# A nanobody against APE_1986.1, edit by edit

We start with a nanobody that sits against a mostly helical patch of APE_1986.1, an uncharacterized protein from Aeropyrum pernix. None of these binders has been made or tested; their structures and binding effects are all computed.

Target sequence: MRALIFGRFQPFHKGHLSIVKWAFERGYSELVFLVGMASENYTPRNPFTAGERIEMIRLSFLDAGLPLEKAITATIRTLETSIGSVYYVLSYVPRVDTILTRNPVIAKIFLDAGVNVERPPLFNRDEWRGEKIRMWIARGDDRWRSTVTPSTARFIEEIGGVERIRWSLASD

Starting nanobody: QLQLVESGGGLVQAGGSLRLSCTASGSVSVMGWFRQGPGKEREFVAYIIVRLDATYYADSVKGRFTISRDNAKNTLYLQMNSLKSEDTAVYYCAADAVSRKPVIVWGKGTRVTVSS

Backbone model:
Amino acid sequence: MRALIFGRFQPFHKGHLSIVKWAFERGYSELVFLVGMASENYTPRNPFTAGERIEMIRLSFLDAGLPLEKAITATIRTLETSIGSVYYVLSYVPRVDTILTRNPVIAKIFLDAGVNVERPPLFNRDEWRGEKIRMWIARGDDRWRSTVTPSTARFIEEIGGVERIRWSLASD
Amino acid sequence: QLQLVESGGGLVQAGGSLRLSCTASGSVSVMGWFRQGPGKEREFVAYIIVRLDATYYADSVKGRFTISRDNAKNTLYLQMNSLKSEDTAVYYCAADAVSRKPVIVWGKGTRVTVSS
């Protein structure tokens, strides 16, 4: 049974990883990660490339001891909240049985198209959010390192991601 | 504390070239260029991450502009080729000091005018 997780993953953080662990515990055998806004990068809202975000997913799986063969990644140029047709989204991914989403607009669209929807729990709402994490990186607040897995944090530093985020916010 | 001094601006004919320089008074982790055209907001041009020697360019200048750095002189360069009238602007050097709390420091700017 395959679940779809659709998001920007800017970065892939412990909130996403908690949903992954929850999904495997619920009996999903494979997860499909659809990386949205895949052609946007080096911007305040989308600092990381789609390839870098996919690398973060892989590094997070490895750090958590999760099997890489159960993760399937795909990319789409559109934003999750901007989809006009579920069938357009599904054309970019392999077969999925259920979408995991907390977004009520996305949930309604998929339900109306006859696709199963499950609402995952909220994990550390105040800290494990992409916008907050990017803001901490921009301010030099080291708390961002605890919001991602250790290998993901090192990867972000190695690719110059800290500097990239800081400078993407420097445009006045 | 950290200070940036730009130079190399001037008047140039469309299709021409110009090289800007920016010297930093202290250690920097990132250096780059922004510009502000007449009646426009300041916009990003290019930067270099010093430790990685990694560069990034705005789409409007890719293939025409080259950013580089002389580490020994603590000096950033912007080679501007195939200049267009749209490139007319005040060009500001910017840098991120090596510190625990990064603060972007701005130069006073150098004027580039591209005549058509």

Numbering runs sequentially along each chain, with no antibody scheme. The binder's V30, F34, Y47, A94, D96 and I104 gather around the target's W167. Salt bridges link binder D96 to target R166 and binder R51 to target E163, while binder Y56 leans on Y42 in a target loop. This is our working design, the basis for comparison until another replaces it.

## Around the target's W167 and E163

Let's begin with Y47M/A94W/A95M. The binder's Y47 and A94 rest against target W167, and A95 just grazes it. The combination is predicted to be strongly deleterious, with no reliable placement on the target. A tryptophan at 94 may crowd W167, but we cannot separate that from the other edits.

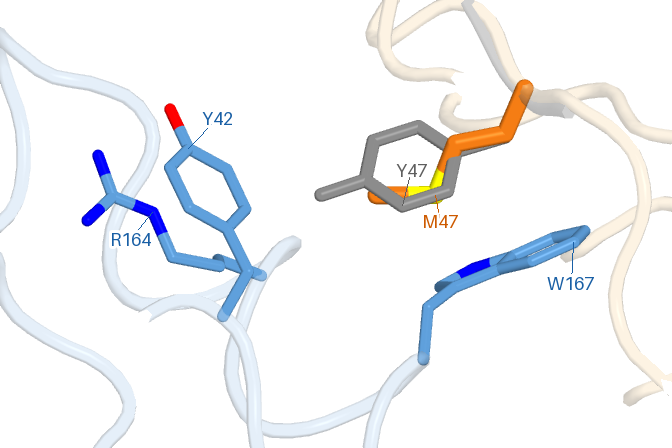
Y47M laid onto the earlier pose, with the old side chain in gray, the new one in orange, and target Y42, R164 and W167 in blue. These views use one predicted model apiece and draw its polar contacts as dashes; the text goes by what most predictions agree on, which may be fewer bonds.

Now take I49D, at an isoleucine lying against the target's G160 and E163. This design ranks lower. The aspartate brings a negative charge close to E163, the binder's R51 loses its salt bridge there, and its F34 loses touch with target S171. Charge repulsion is the likely cause.

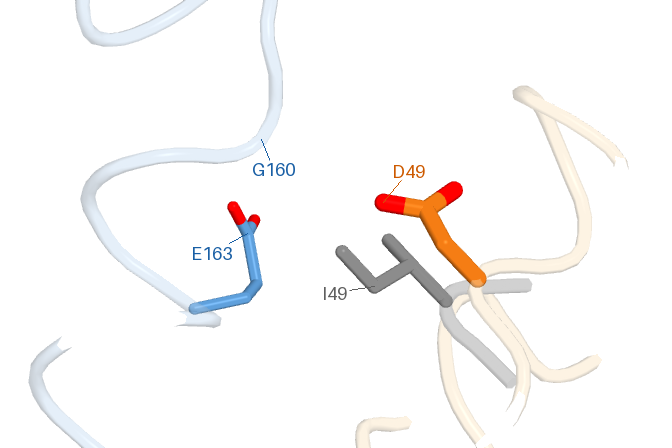
I49D beside target G160 and E163.

A94I changes only the small alanine that meets target W167. Predicted binding is sharply reduced, and no convincing complex emerges. There is probably too little room beside the tryptophan ring for a branched side chain, which also fits the design containing A94W.

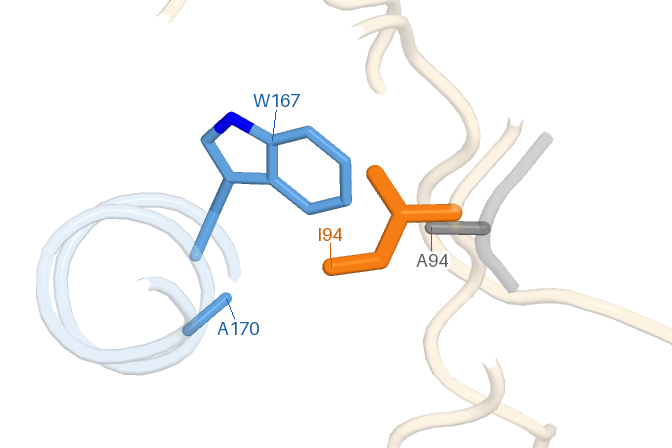
A94I with target W167 and A170.

## The target's Y42 loop and helical face

Consider S29N/Y56R/R100S. On the binder, S29 has no steady partner, Y56 leans on target Y42, and R100 brushes target G140. This one comes out ahead in the prediction and becomes the working design. R56 keeps the Y42 contact, N29 and S100 make no lasting contact, and binder W106 now reaches target A170. Arginine can lie favorably against an aromatic ring, though any of these edits could be responsible.

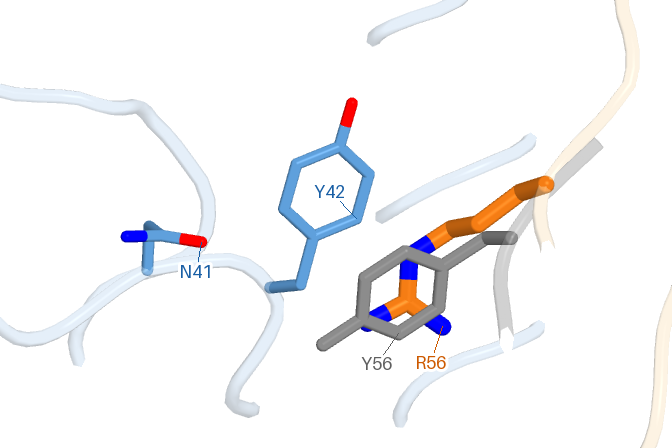
Y56R next to target N41 and Y42.

Next is N29T/R51W/P102F. The binder's N29 has no steady partner, R51 bridges to target E163 and hydrogen-bonds to the backbone of E157, and P102 nestles against target R139, G140 and R166. The design ranks far lower and cannot be placed with confidence. Tryptophan cannot form the salt bridge, and phenylalanine may be too large for the proline's niche; either could matter.

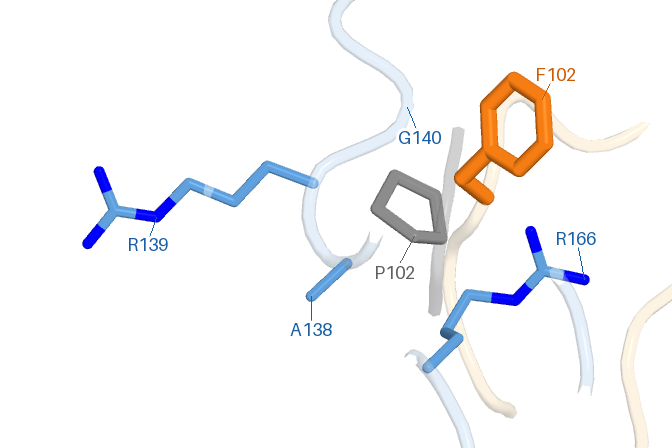
P102F among target A138, R139, G140 and R166.

What about I49E, a longer acid in place of the isoleucine touching target G160 and E163? It is predicted to be severely damaging. We have no trustworthy pose to inspect, but repulsion from E163 would explain both acidic substitutions.

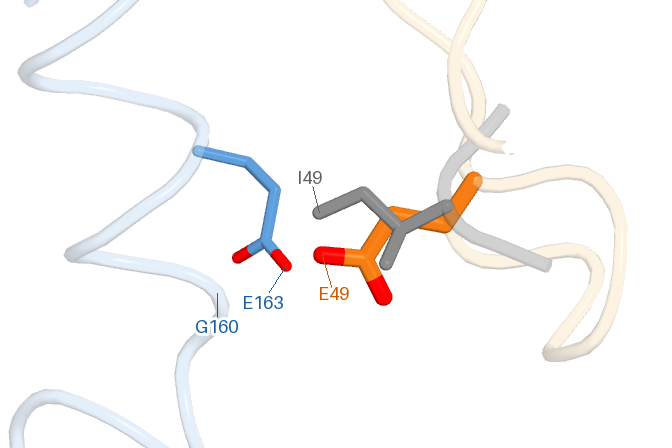
I49E with target G160 and E163.

V30G removes a side chain that contacts the target's E163 and W167. Predicted binding is improved, so we carry the edit forward. G30 only skims W167, and binder D96 loses its hydrogen bond to that residue. These thinner contacts do not explain the gain.

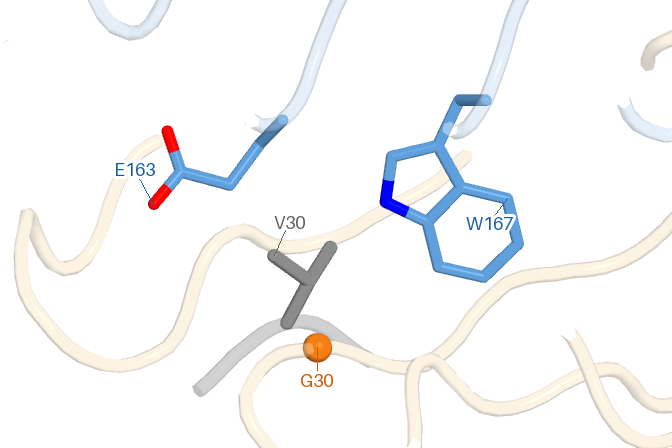
V30G near target E163 and W167.

## Along the target's R166

N29S restores the starting serine where the asparagine now lightly touches target R166. The design comes out behind in the prediction, so N29 stays. Serine touches R166 just as lightly, while binder P102 loses contact with target R139. The contacts offer no clear reason.

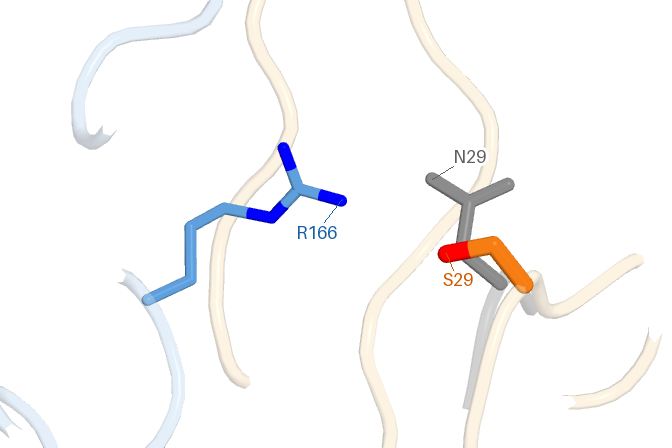
N29S beside target R166.

With R56Y/D96E/P102G, we change the binder's contact with target Y42, its salt bridge to R166, and the proline against R139, G140 and R166. The set is predicted to be highly deleterious, leaving no dependable pose. Glutamate keeps the charge but lengthens the reach, and glycine may loosen the loop, though neither effect is isolated here.

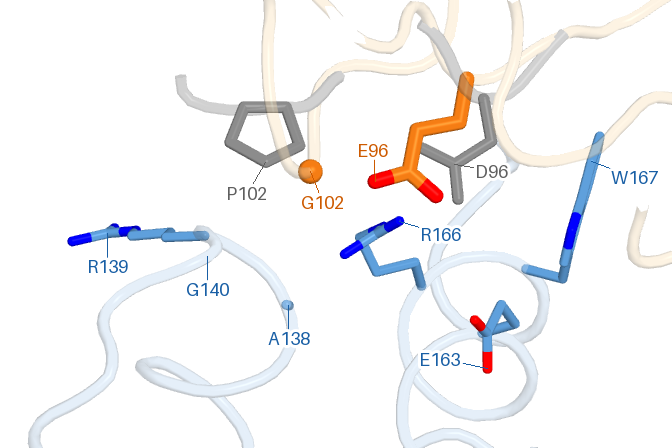
P102G and D96E laid onto the earlier pose, with target A138, R139, G140, E163, R166 and W167.

Then comes G30V/T55P/A95V. The binder's G30 and A95 graze target W167, and T55 has no regular partner. It ranks higher and becomes the working design. V30 again meets target E163 and W167, V95 still only grazes W167, and P55 makes no steady contact. Binder S99 gains a backbone hydrogen bond to target R166, while the binder's F34, D96 and P102 lose close contact with A170, W167 and R139, respectively.

A subtle reshaping of the loops may be at work. Removing V30 was favorable earlier, so we should not simply credit its return.

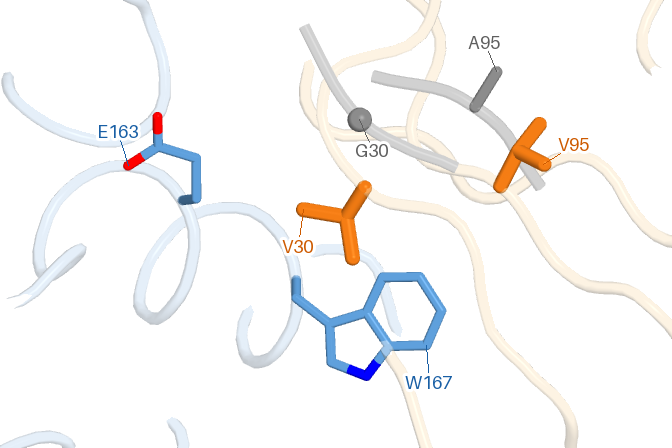
G30V and A95V with target E163 and W167.

## Across the face from Y42 to R166

In Y47K/I49G/S99T, the outgoing tyrosine lies against target W167, the isoleucine against G160 and E163, and the serine makes that backbone hydrogen bond to R166. Predicted binding is greatly reduced, with no settled arrangement of the partners. Stripping away aromatic and aliphatic surface is a plausible cause, although S99T may contribute.

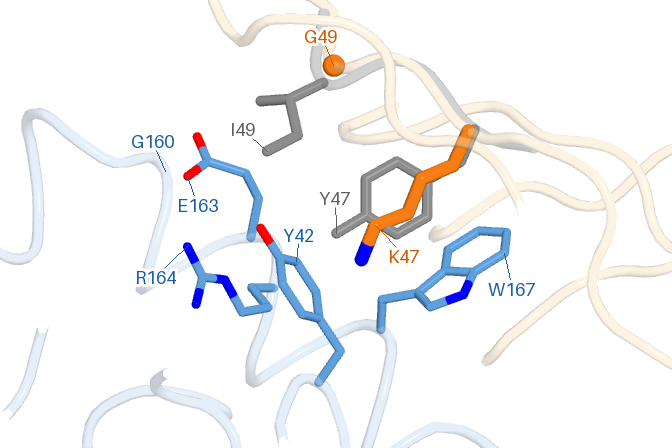
Y47K and I49G laid onto the earlier pose, with target Y42, G160, E163, R164 and W167.

Now look at R56L/V95M/P102M. The binder's R56 contacts target Y42, V95 brushes W167, and P102 fits against A138 and R166. The design comes out far behind in the prediction, and its placement is uncertain. Long methionines may fit poorly at 95 or 102, but the loss of R56 could also count.

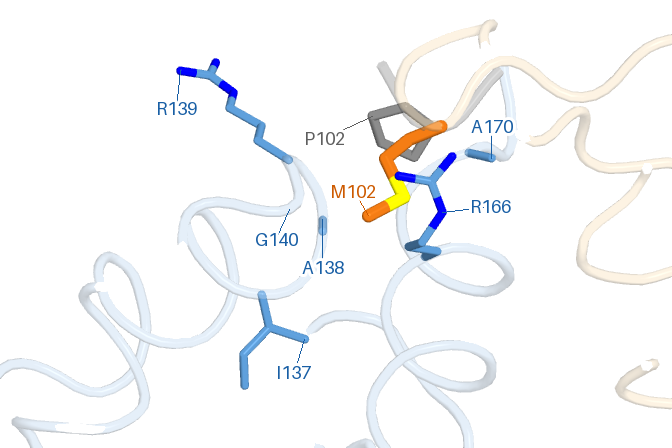
P102M laid onto the earlier pose, with target residues including A138, R139, G140 and R166.

R51Y/R56Y/P102Y puts tyrosine in place of the arginine that engages target E157 and E163, the arginine on Y42, and the proline by A138 and R166. This is predicted to be very damaging. No credible pose results. As in the design containing R51W and P102F, a lost salt bridge and a bulky ring at 102 arrive together, so both remain suspects.

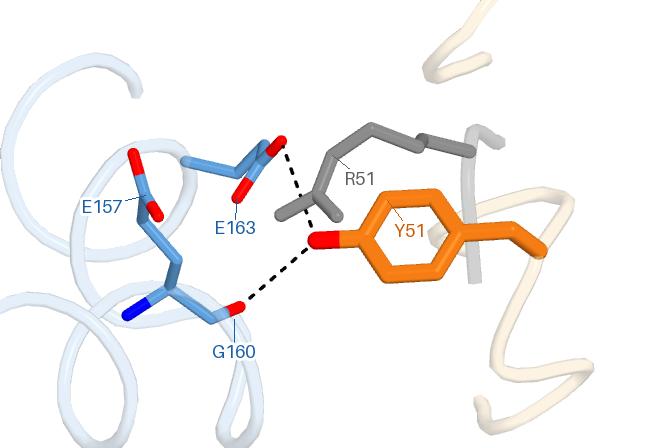
R51Y near target E157, G160 and E163.

## Where binder D96 meets target R166

D96K reverses the charge of the aspartate paired with target R166. It ranks far below the working design and has no well-defined position on the target. Lysine would put a positive charge beside the arginine, presumably turning attraction into repulsion.

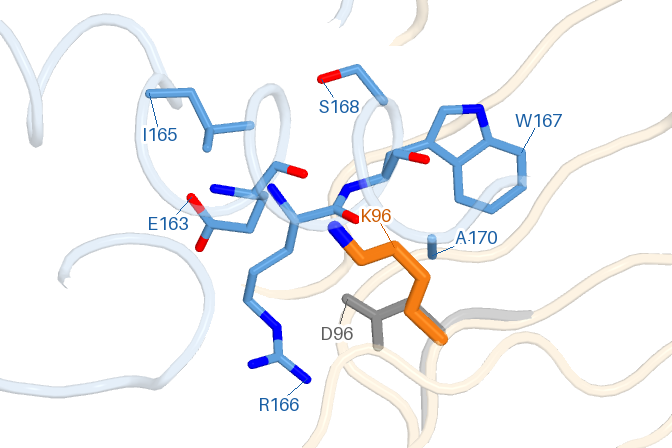
D96K laid onto the earlier pose, with target residues including E163, R166 and W167.

D96N replaces that same partner of R166 with an uncharged side chain of nearly identical shape. Predicted binding is much reduced. N96 makes only glancing contact with target R166 and W167, and the salt bridge is gone. This is our clearest sign that the negative charge itself matters.

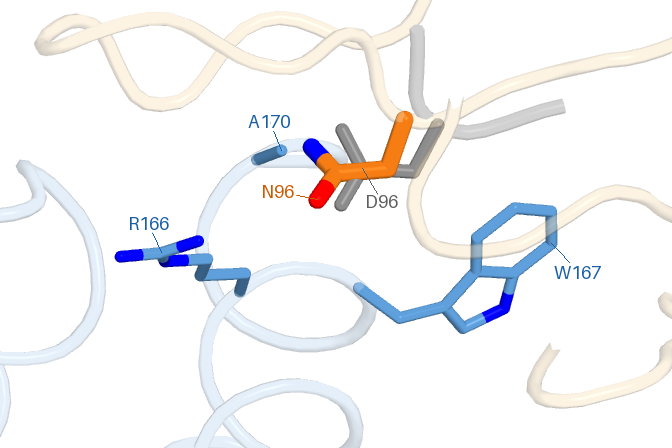
D96N with target R166, W167 and A170.

N29S/R56Y/D96S alters an asparagine that skims target E163 and R166, the arginine on Y42, and the aspartate bridging to R166. The combination is predicted to be strongly deleterious. Y56 still contacts Y42, but S29 merely brushes E163, and S96 only grazes W167. The missing salt bridge probably explains much of this, and N29S was also unfavorable alone.

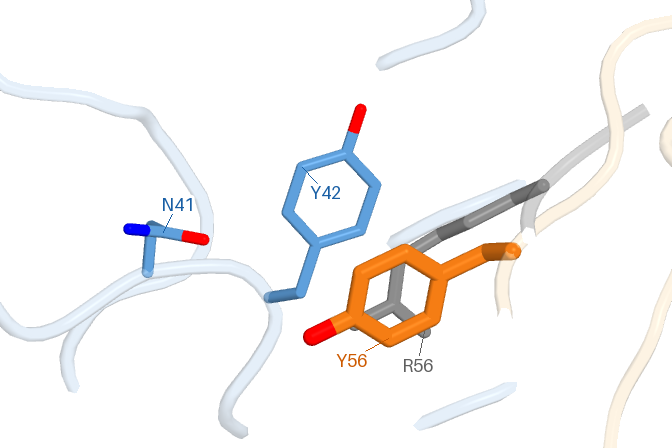
R56Y beside target N41 and Y42.

## The interface as a whole

The best design overall is the one formed by G30V/T55P/A95V. It differs from the start by S29N/T55P/Y56R/A95V/R100S, ranks far higher, and has a confidently predicted interface.

Final sequence: QLQLVESGGGLVQAGGSLRLSCTASGSVNVMGWFRQGPGKEREFVAYIIVRLDAPRYADSVKGRFTISRDNAKNTLYLQMNSLKSEDTAVYYCAVDAVSSKPVIVWGKGTRVTVSS

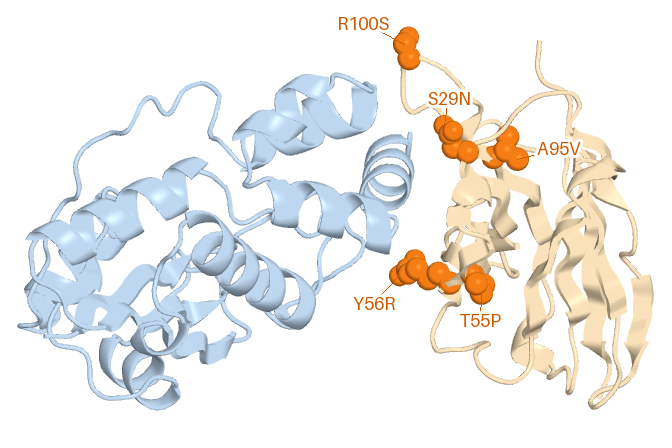
The whole final complex, with the target in pale blue, the binder in pale orange, and side chains that differ from the start as orange spheres.

So what does this target want? The predictions favor a hydrophobic cradle for its W167, supplied here by binder V30, F34, Y47 and I104, although glycine also serves at 30. They favor a small residue at binder position 94, a nonpolar isoleucine at 49, and an aspartate at 96 to pair with target R166.

The best design also keeps R51 against target E157 and E163, R56 on Y42, P102 by A138 and R166, and a backbone hydrogen bond between S99 and R166, though those binder positions were changed only in combinations. At 29, asparagine is preferred to serine.

The predictions argue against an acid at 49, bulk at 94, and a neutral or positive residue at 96. With less certainty, they also discourage replacing the binder's Y47, R51 or P102.